Editing a nanobody against a Bacillaceae thioesterase family protein

The target is a thioesterase family protein from Bacillaceae, or possibly one domain of it: MNSVEMRKIYMDFHFVVDFDDVDYARVVYFGRYYTYAEKAEAHMLRQFGLSNKILCEEYNIGTPIVFSQCHYYQPARLEDQLVVKIQLHDLSEKGFSIHFEIYKEGNDSKLVSGKTDHRFININNFKSTRIPEDLYTKFSQIQKEVNNQW

The binder is a nanobody, and its starting sequence is: QVKLEESGGGLVQAGGSLRLSCAASERTASNYAMAWFRQAPGAEREFVAVINSLGTVAYYADSVKGRFTISRDNAKVTVYLQMNNLKREDTAVYFCAVNKDGVPVPKEKYMDYWGQGTQVTVSS

Predicted starting complex, target first:
């Protein structure tokens, strides 16, 4: 592993499937994969100084999802060790898209791929908003840094 | 509650260099974002630099970009500030601070714990 790939590892979100993620068929419930993607997104944004708390308190901005999709190739099971890989796409003053892929730790087999499209809103009235230039610049930096890790 | 102890301050000639260190008292601080702030006499405390918990993302005040470098050693739970090409305007008490959520935010209000400060004096 070289220094560039070390940065990719640091940005990836690693976790273990817990009992409350698993449904009666003994696989991860399909909706939980969106929760994993959201946690990975939050993990990524926090590395760059943007938590939901910061977005709310400093900018009055939320980023609700307005569209989501997943493709399911293989199931995950109780106590599987998973990794979520994230890219940020389609950044504009009004929103952005998160592209994600989910793998078992230590192999190339893709379990899930998908995306979520996010809109910037004012958190006080829940209306669409354009973000200020300093926040746009920071999201642009994140897009550049994160996508260069693939 | 983590304790933060700064060291490495002192008197230096303009154009010189100093390296500040801040050691955290507890291992759990390796998960914190770590920052330096400074306060000149009669001025408000101002942001200098911040680094995320992984040591991979850093932000700097415009006044120190290109001259100062923040870094960390998580095995020693220590953050450093390498200060090069020092100017009289850099004279201040330098404070170490941490965000326990690991978020490298360049704002004082998001810092949870603070050190006592170390004096840096740049002579002409």
């Amino acid at each position: 592993m070289n220094s560039v790939e070390m940065r990719k590892i640091y940005m990836d979100f690693h976790f273990v499937v817990d009992f409350d993620d698993v449904d009666y068929a003994r696989v991860v419930y399909f909706g939980r994969y969106y929760t994993y993607a959201e946690k990975a997104e939050a993990h990524m944004l926090r590395q760059f100084g943007l938590s939901n708390k910061i977005l709310c308190e400093e900018y009055n901005i939320g980023t609700p999802i307005v569209f989501s999709q997943c493709h399911y190739y293989q199931p995950a099971r109780l106590e599987d060790q998973l990794v979520v890989k994230i890219q940020l796409h389609d950044l504009s003053e009004k929103g952005f898209s998160i592209h994600f892929e989910i793998y078992k730790e230590g192999n190339d087999s893709k379990l899930v791929s998908g995306k979520t499209d996010h809109r910037f809103i004012n958190i006080n009235n829940f209306k669409s908003t354009r973000i200020p230039e300093d926040l746009y610049t920071k999201f642009s930096q994140i897009q550049k840094e994160v996508n260069n890790q693939w | 509650q983590v304790k933060l102890e700064e060291s490495g301050g002192g008197l230096v000639q303009a154009g010189g260099s100093l390296r500040l260190s801040c050691a955290a008292s507890e291992r759990t601080a390796s998960n914190y974002a770590m920052a330096w702030f400074r306060q000149a006499p009669g001025a408000e405390r101002e942001f200098v630099a911040v680094i995320n918990s992984l040591g991979t993302v850093a932000y700097y005040a415009d006044s120190v970009k290109g001259r100062f470098t923040i870094s960390r050693d998580n095995a020693k739970v220590t953050v450093y500030l390498q200060m090069n090409n020092l100017k009289r305007e850099d004279t201040a008490v330098y404070f170490c601070a941490v965000n326990k959520d690991g978020v490298p935010v360049p704002k004082e209000k998001y810092m949870d714990y603070w050190g006592q400060g170390t004096q840096v004096t740049v002579s002409s």

The site is mostly helical. It centres on target R46, Q47, F48 and the loop residue G49, and extends to M6 and Y10, to I54 and the acidic pair E57 and E58, and to K138 and Q141. Numbering runs sequentially along each chain, with no antibody scheme. All structures and outcomes here are computed predictions about the interface, not measurements.

The first variant carries Y59L, in CDR2. The tyrosine rests against target F48 and hydrogen bonds to its backbone. Judged against the starting design, the edit confers greatly diminished predicted binding. The binder can no longer be placed with confidence, perhaps because leucine supplies neither the ring nor the hydroxyl.

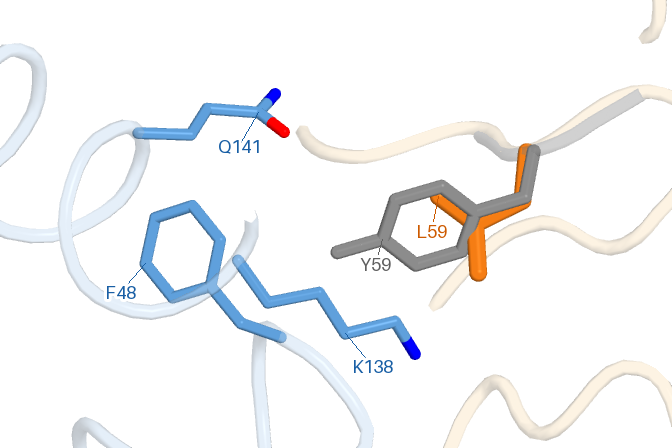
Y59L near target F48, K138 and Q141, with the old side chain gray, the new one orange and target residues blue. Dashes in these pictures mark polar contacts in a single prediction; the text goes by what most predictions agree on, which may be fewer bonds.

T56D changes a CDR2 threonine that only grazes target M11. In this variant, the modelled bond with the target is far weaker than in the starting design. No reliable pose emerges. So slight a contact does not explain the loss, though a charge may be costly beside this largely nonpolar patch.

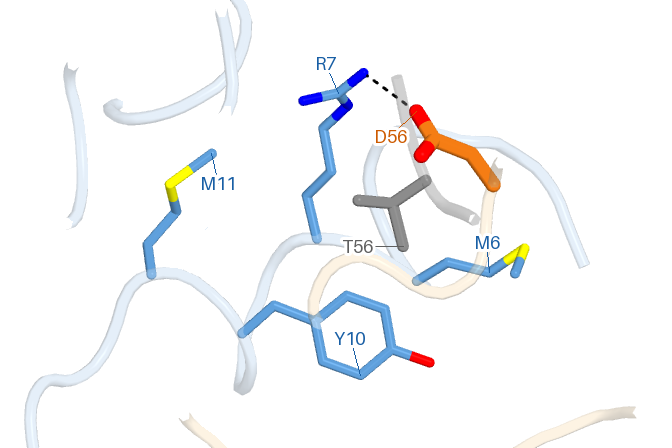
T56D near target M6, R7, Y10 and M11.

P104F replaces a CDR3 proline lying against target Q47, F48 and G49. Carrying it, the binder is predicted to be severely impaired relative to the start. Its placement becomes uncertain, and a plausible reason is that a phenyl ring cannot fit so close to the target backbone.

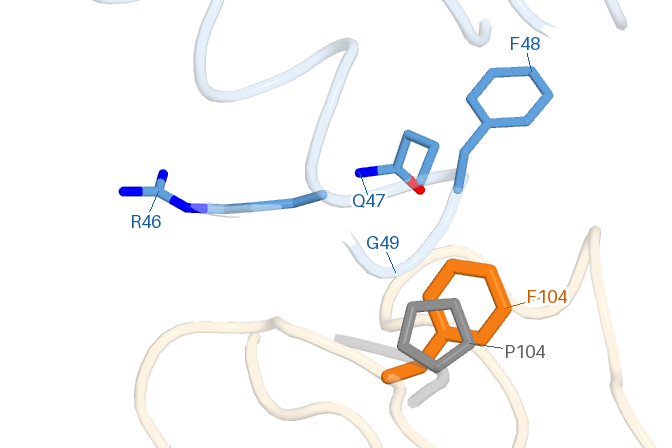
P104F near target R46, Q47, F48 and G49.

Y110N alters a CDR3 tyrosine that leans on target I54 and E58 and hydrogen bonds to E57 and E58. As a result, predicted affinity falls far below that of the start. There is no dependable model of the complex. Asparagine can donate hydrogen bonds, but probably lacks the reach and broad surface of tyrosine.

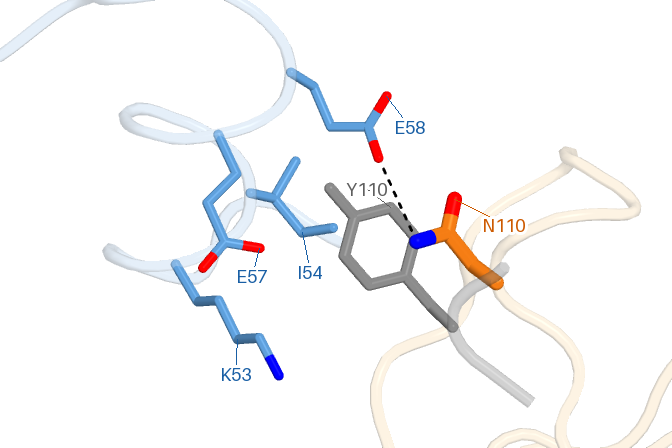
Y110N near target K53, I54, E57 and E58.

Y110R swaps the same tyrosine for a long, positive side chain beside the target's two glutamates. Against the starting design, it confers much poorer predicted binding. The pose is again unresolved, suggesting that complementary charge cannot stand in for a ring against target I54 and a well-placed hydroxyl.

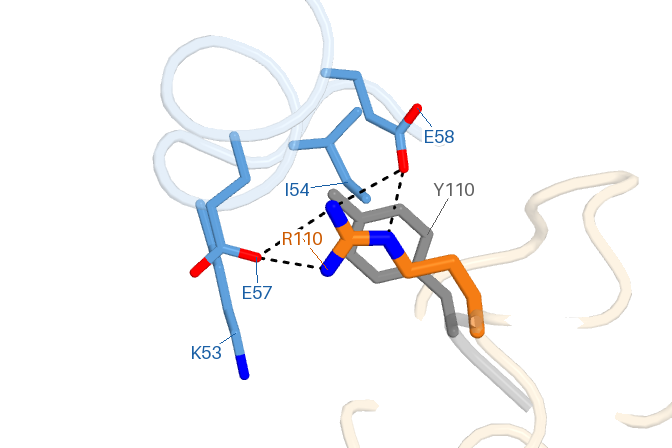
Y110R near target K53, I54, E57 and E58.

L54F changes a CDR2 leucine that sits against target Y10 and Q47. The modelled bond is stronger than in the starting design, and this variant becomes the best design so far. Phenylalanine keeps the same partners, so the gain may come from a larger, flatter surface fitting them more closely.

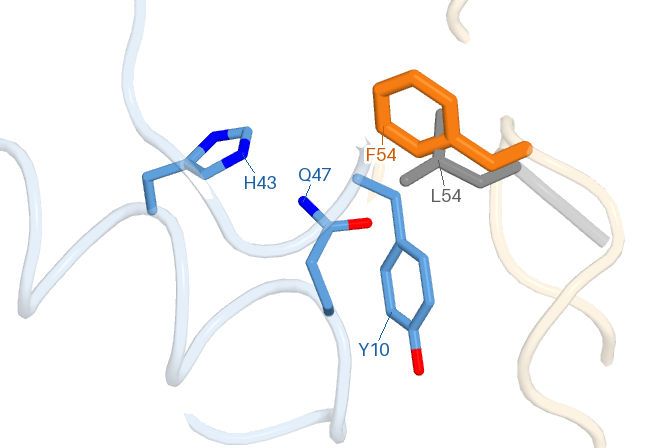
L54F near target Y10, H43 and Q47.

With L54F carried forward, P106E replaces a CDR3 proline that has no consistent target contact. The binder is essentially unchanged in predicted binding, and the edit is not kept. The glutamate forms a salt bridge with target K138, and binder V103 gains contact with target S51. The ion pair may only repay the cost of shedding water and loosening the loop.

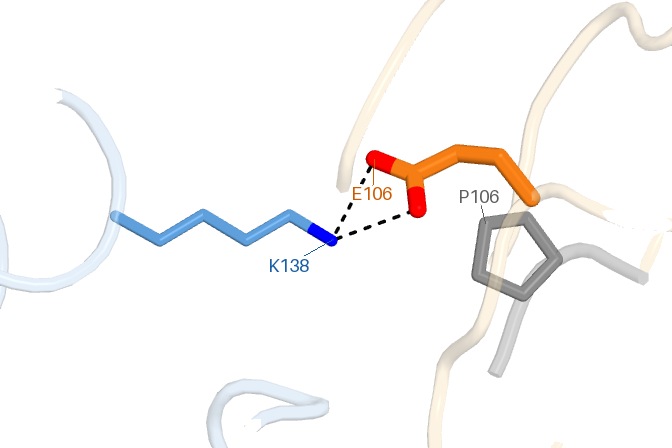
P106E near target K138.

V105E puts an acid in place of a CDR3 valine that touches target I54. Predicted affinity decreases sharply from the best design so far. No trustworthy pose remains, probably because the edit removes a hydrophobic contact and brings negative charge near target E58.

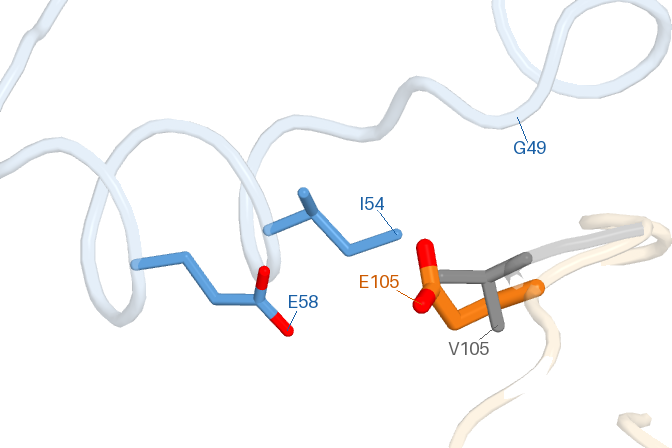
V105E near target G49, I54 and E58.

Y59L is now tried on the L54F background, where the tyrosine still contacts target F48 and bonds to its backbone. Judged against the best design so far, it confers greatly diminished predicted binding. Leucine only brushes F48 and makes no hydrogen bond, which suggests that hydrophobicity alone is insufficient here.

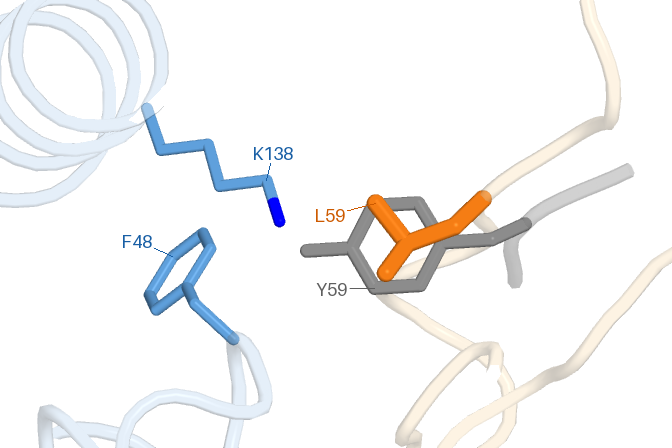
Y59L near target F48 and K138.

V57T changes a CDR2 valine nestled against target Y10 and F48. The modelled bond is weaker than in the best design so far. Threonine makes only glancing contact with target Y10, Q47 and F48. It has nearly the shape of valine, so the likely cost is a hydroxyl where the aromatic rings favor a methyl.

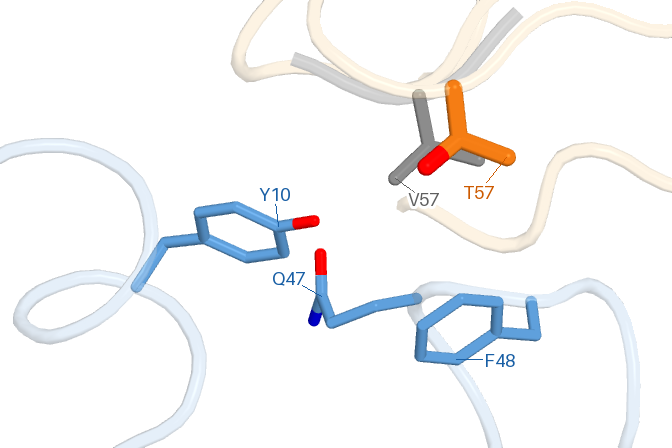
V57T near target Y10, Q47 and F48.

N52S shortens a CDR2 asparagine that hydrogen bonds to target Q47. Carrying it, the binder is heavily impaired in predicted binding relative to the best design so far. Serine scarcely reaches Q47 and the hydrogen bond disappears. A polar group apparently helps only at the proper distance.

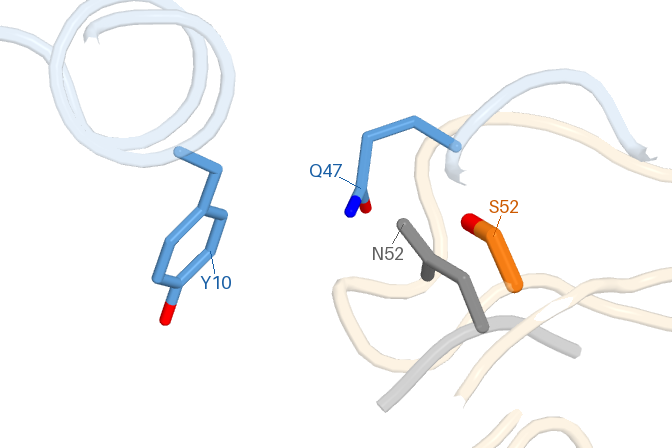
N52S near target Y10 and Q47.

Y110A trims to a methyl the tyrosine that engages target I54, E57 and E58. Predicted affinity drops steeply from the best design so far. The binder has no convincing placement, consistent with losing both the ring's packing and the hydroxyl's hydrogen bonding.

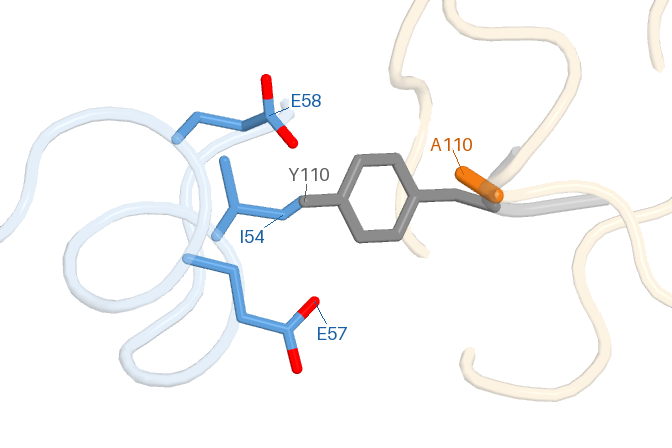
Y110A, laid onto the earlier design's pose, near target I54, E57 and E58.

N52G removes the side chain that bonds to target Q47. Against the best design so far, it confers far weaker predicted binding. The complex cannot be modelled confidently. As with serine, the missing amide is the likely cause, and glycine may also make the loop floppier.

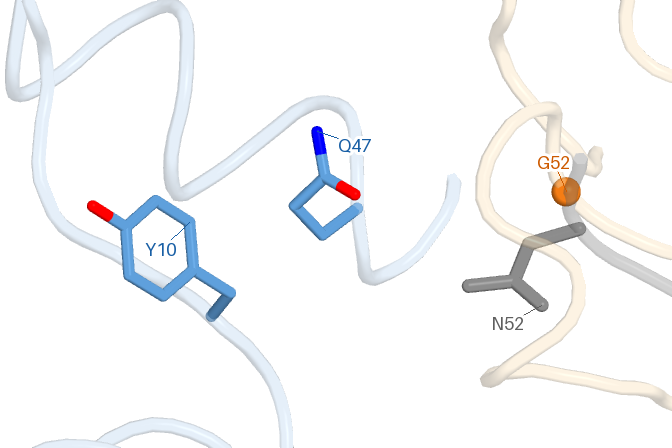
N52G near target Y10 and Q47.

P104A replaces the CDR3 proline, which now rests on target Q47 and G49. The modelled bond is stronger than with L54F alone, making L54F/P104A the best design so far. A104 forms a backbone-to-backbone hydrogen bond with target R46. Binder N52 also gains packing against target Q47, binder Y59 a hydrogen bond to target Q141, and binder V105 contact with target G49. Unlike proline, alanine has a backbone NH to donate, and its small size may let the loop settle closer.

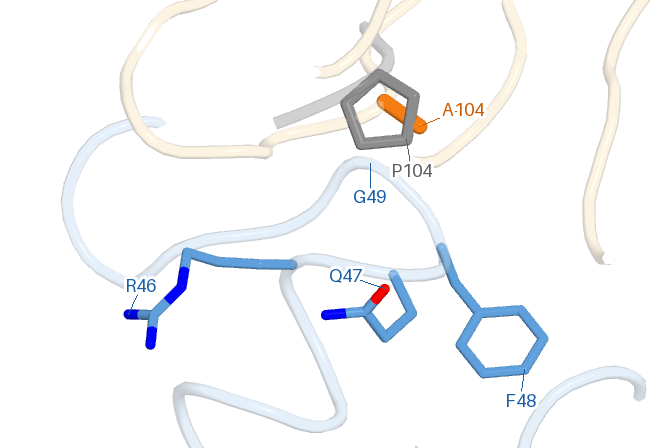
P104A near target R46, Q47, F48 and G49.

On the L54F/P104A background, N31T changes a CDR1 asparagine with no lasting target contact. The binder is about unchanged in predicted binding, and the edit is not kept. Threonine finds no steady partner either, as expected for a position outside the interface.

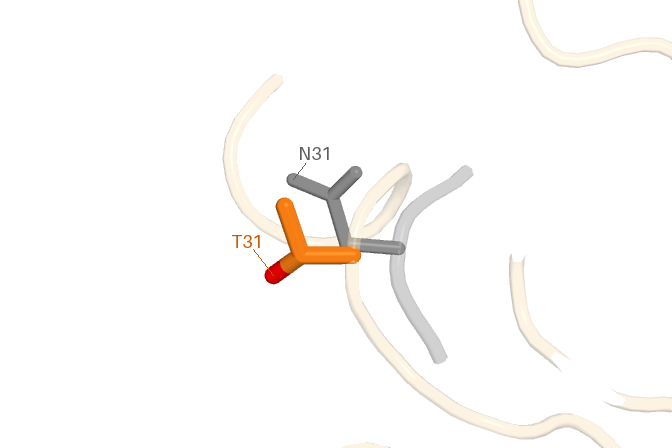
N31T, with no target residue close enough to be drawn.

A104E gives a longer, charged side chain to the residue whose backbone bonds to target R46. Predicted affinity decreases greatly from the best design so far. No pose is well supported. Glutamate has a backbone NH too, as phenylalanine does, so this position seems also to require a small side chain.

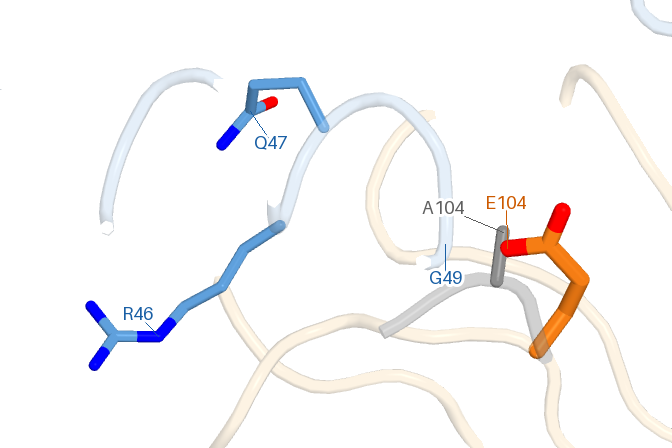
A104E near target R46, Q47 and G49.

V105Y enlarges the valine lying against target G49 and I54. Judged against the best design so far, it confers greatly diminished predicted binding. Tyrosine contacts target I54 and E58, but the hydrogen bonds from binder A104 to target R46 and from binder Y59 to target Q141 are lost. Binder N52 trades its bond to target Q47 for one to that residue's backbone. The bulky ring appears to shift the binder, disturbing both loops.

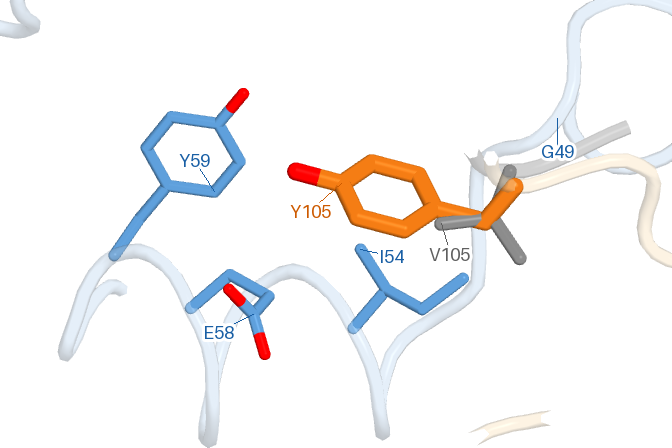
V105Y near target G49, I54, E58 and Y59.

The best design overall is L54F/P104A, which has a confidently modelled interface and is predicted to bind far better than the start: QVKLEESGGGLVQAGGSLRLSCAASERTASNYAMAWFRQAPGAEREFVAVINSFGTVAYYADSVKGRFTISRDNAKVTVYLQMNNLKREDTAVYFCAVNKDGVAVPKEKYMDYWGQGTQVTVSS

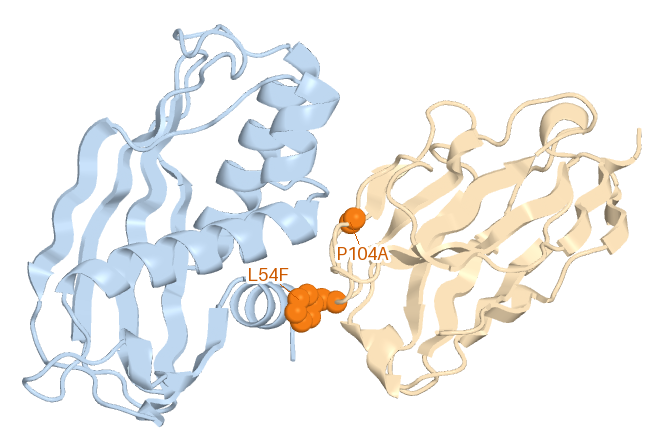
The final complex, with the target pale blue, the binder pale orange and the side chains changed by L54F/P104A as orange spheres.

The predictions favor a binder that holds this target through CDR2 and CDR3. In CDR2, they favor asparagine at 52 to hydrogen bond with target Q47, phenylalanine at 54 against target Y10 and Q47, nonpolar valine at 57 against target Y10 and F48, and tyrosine at 59 to cover target F48 and reach Q141. Threonine at 56, which ends up against target M6 and Y10, is preferred to aspartate.

In CDR3, they favor a small residue with a free backbone NH at 104, beside target R46, and a compact hydrophobic one at 105, against target G49 and I54. Tyrosine at 110 combines packing on target I54 with hydrogen bonds to E57 and E58. Binder K107 and K109 form salt bridges in that acidic patch, though no variant tests them.

The changes to avoid, by these predictions, are acids at 56, 104 or 105, large rings at 104 or 105, a polar group at 57, a shorter side chain at 52, and the loss of tyrosine at 59 or 110.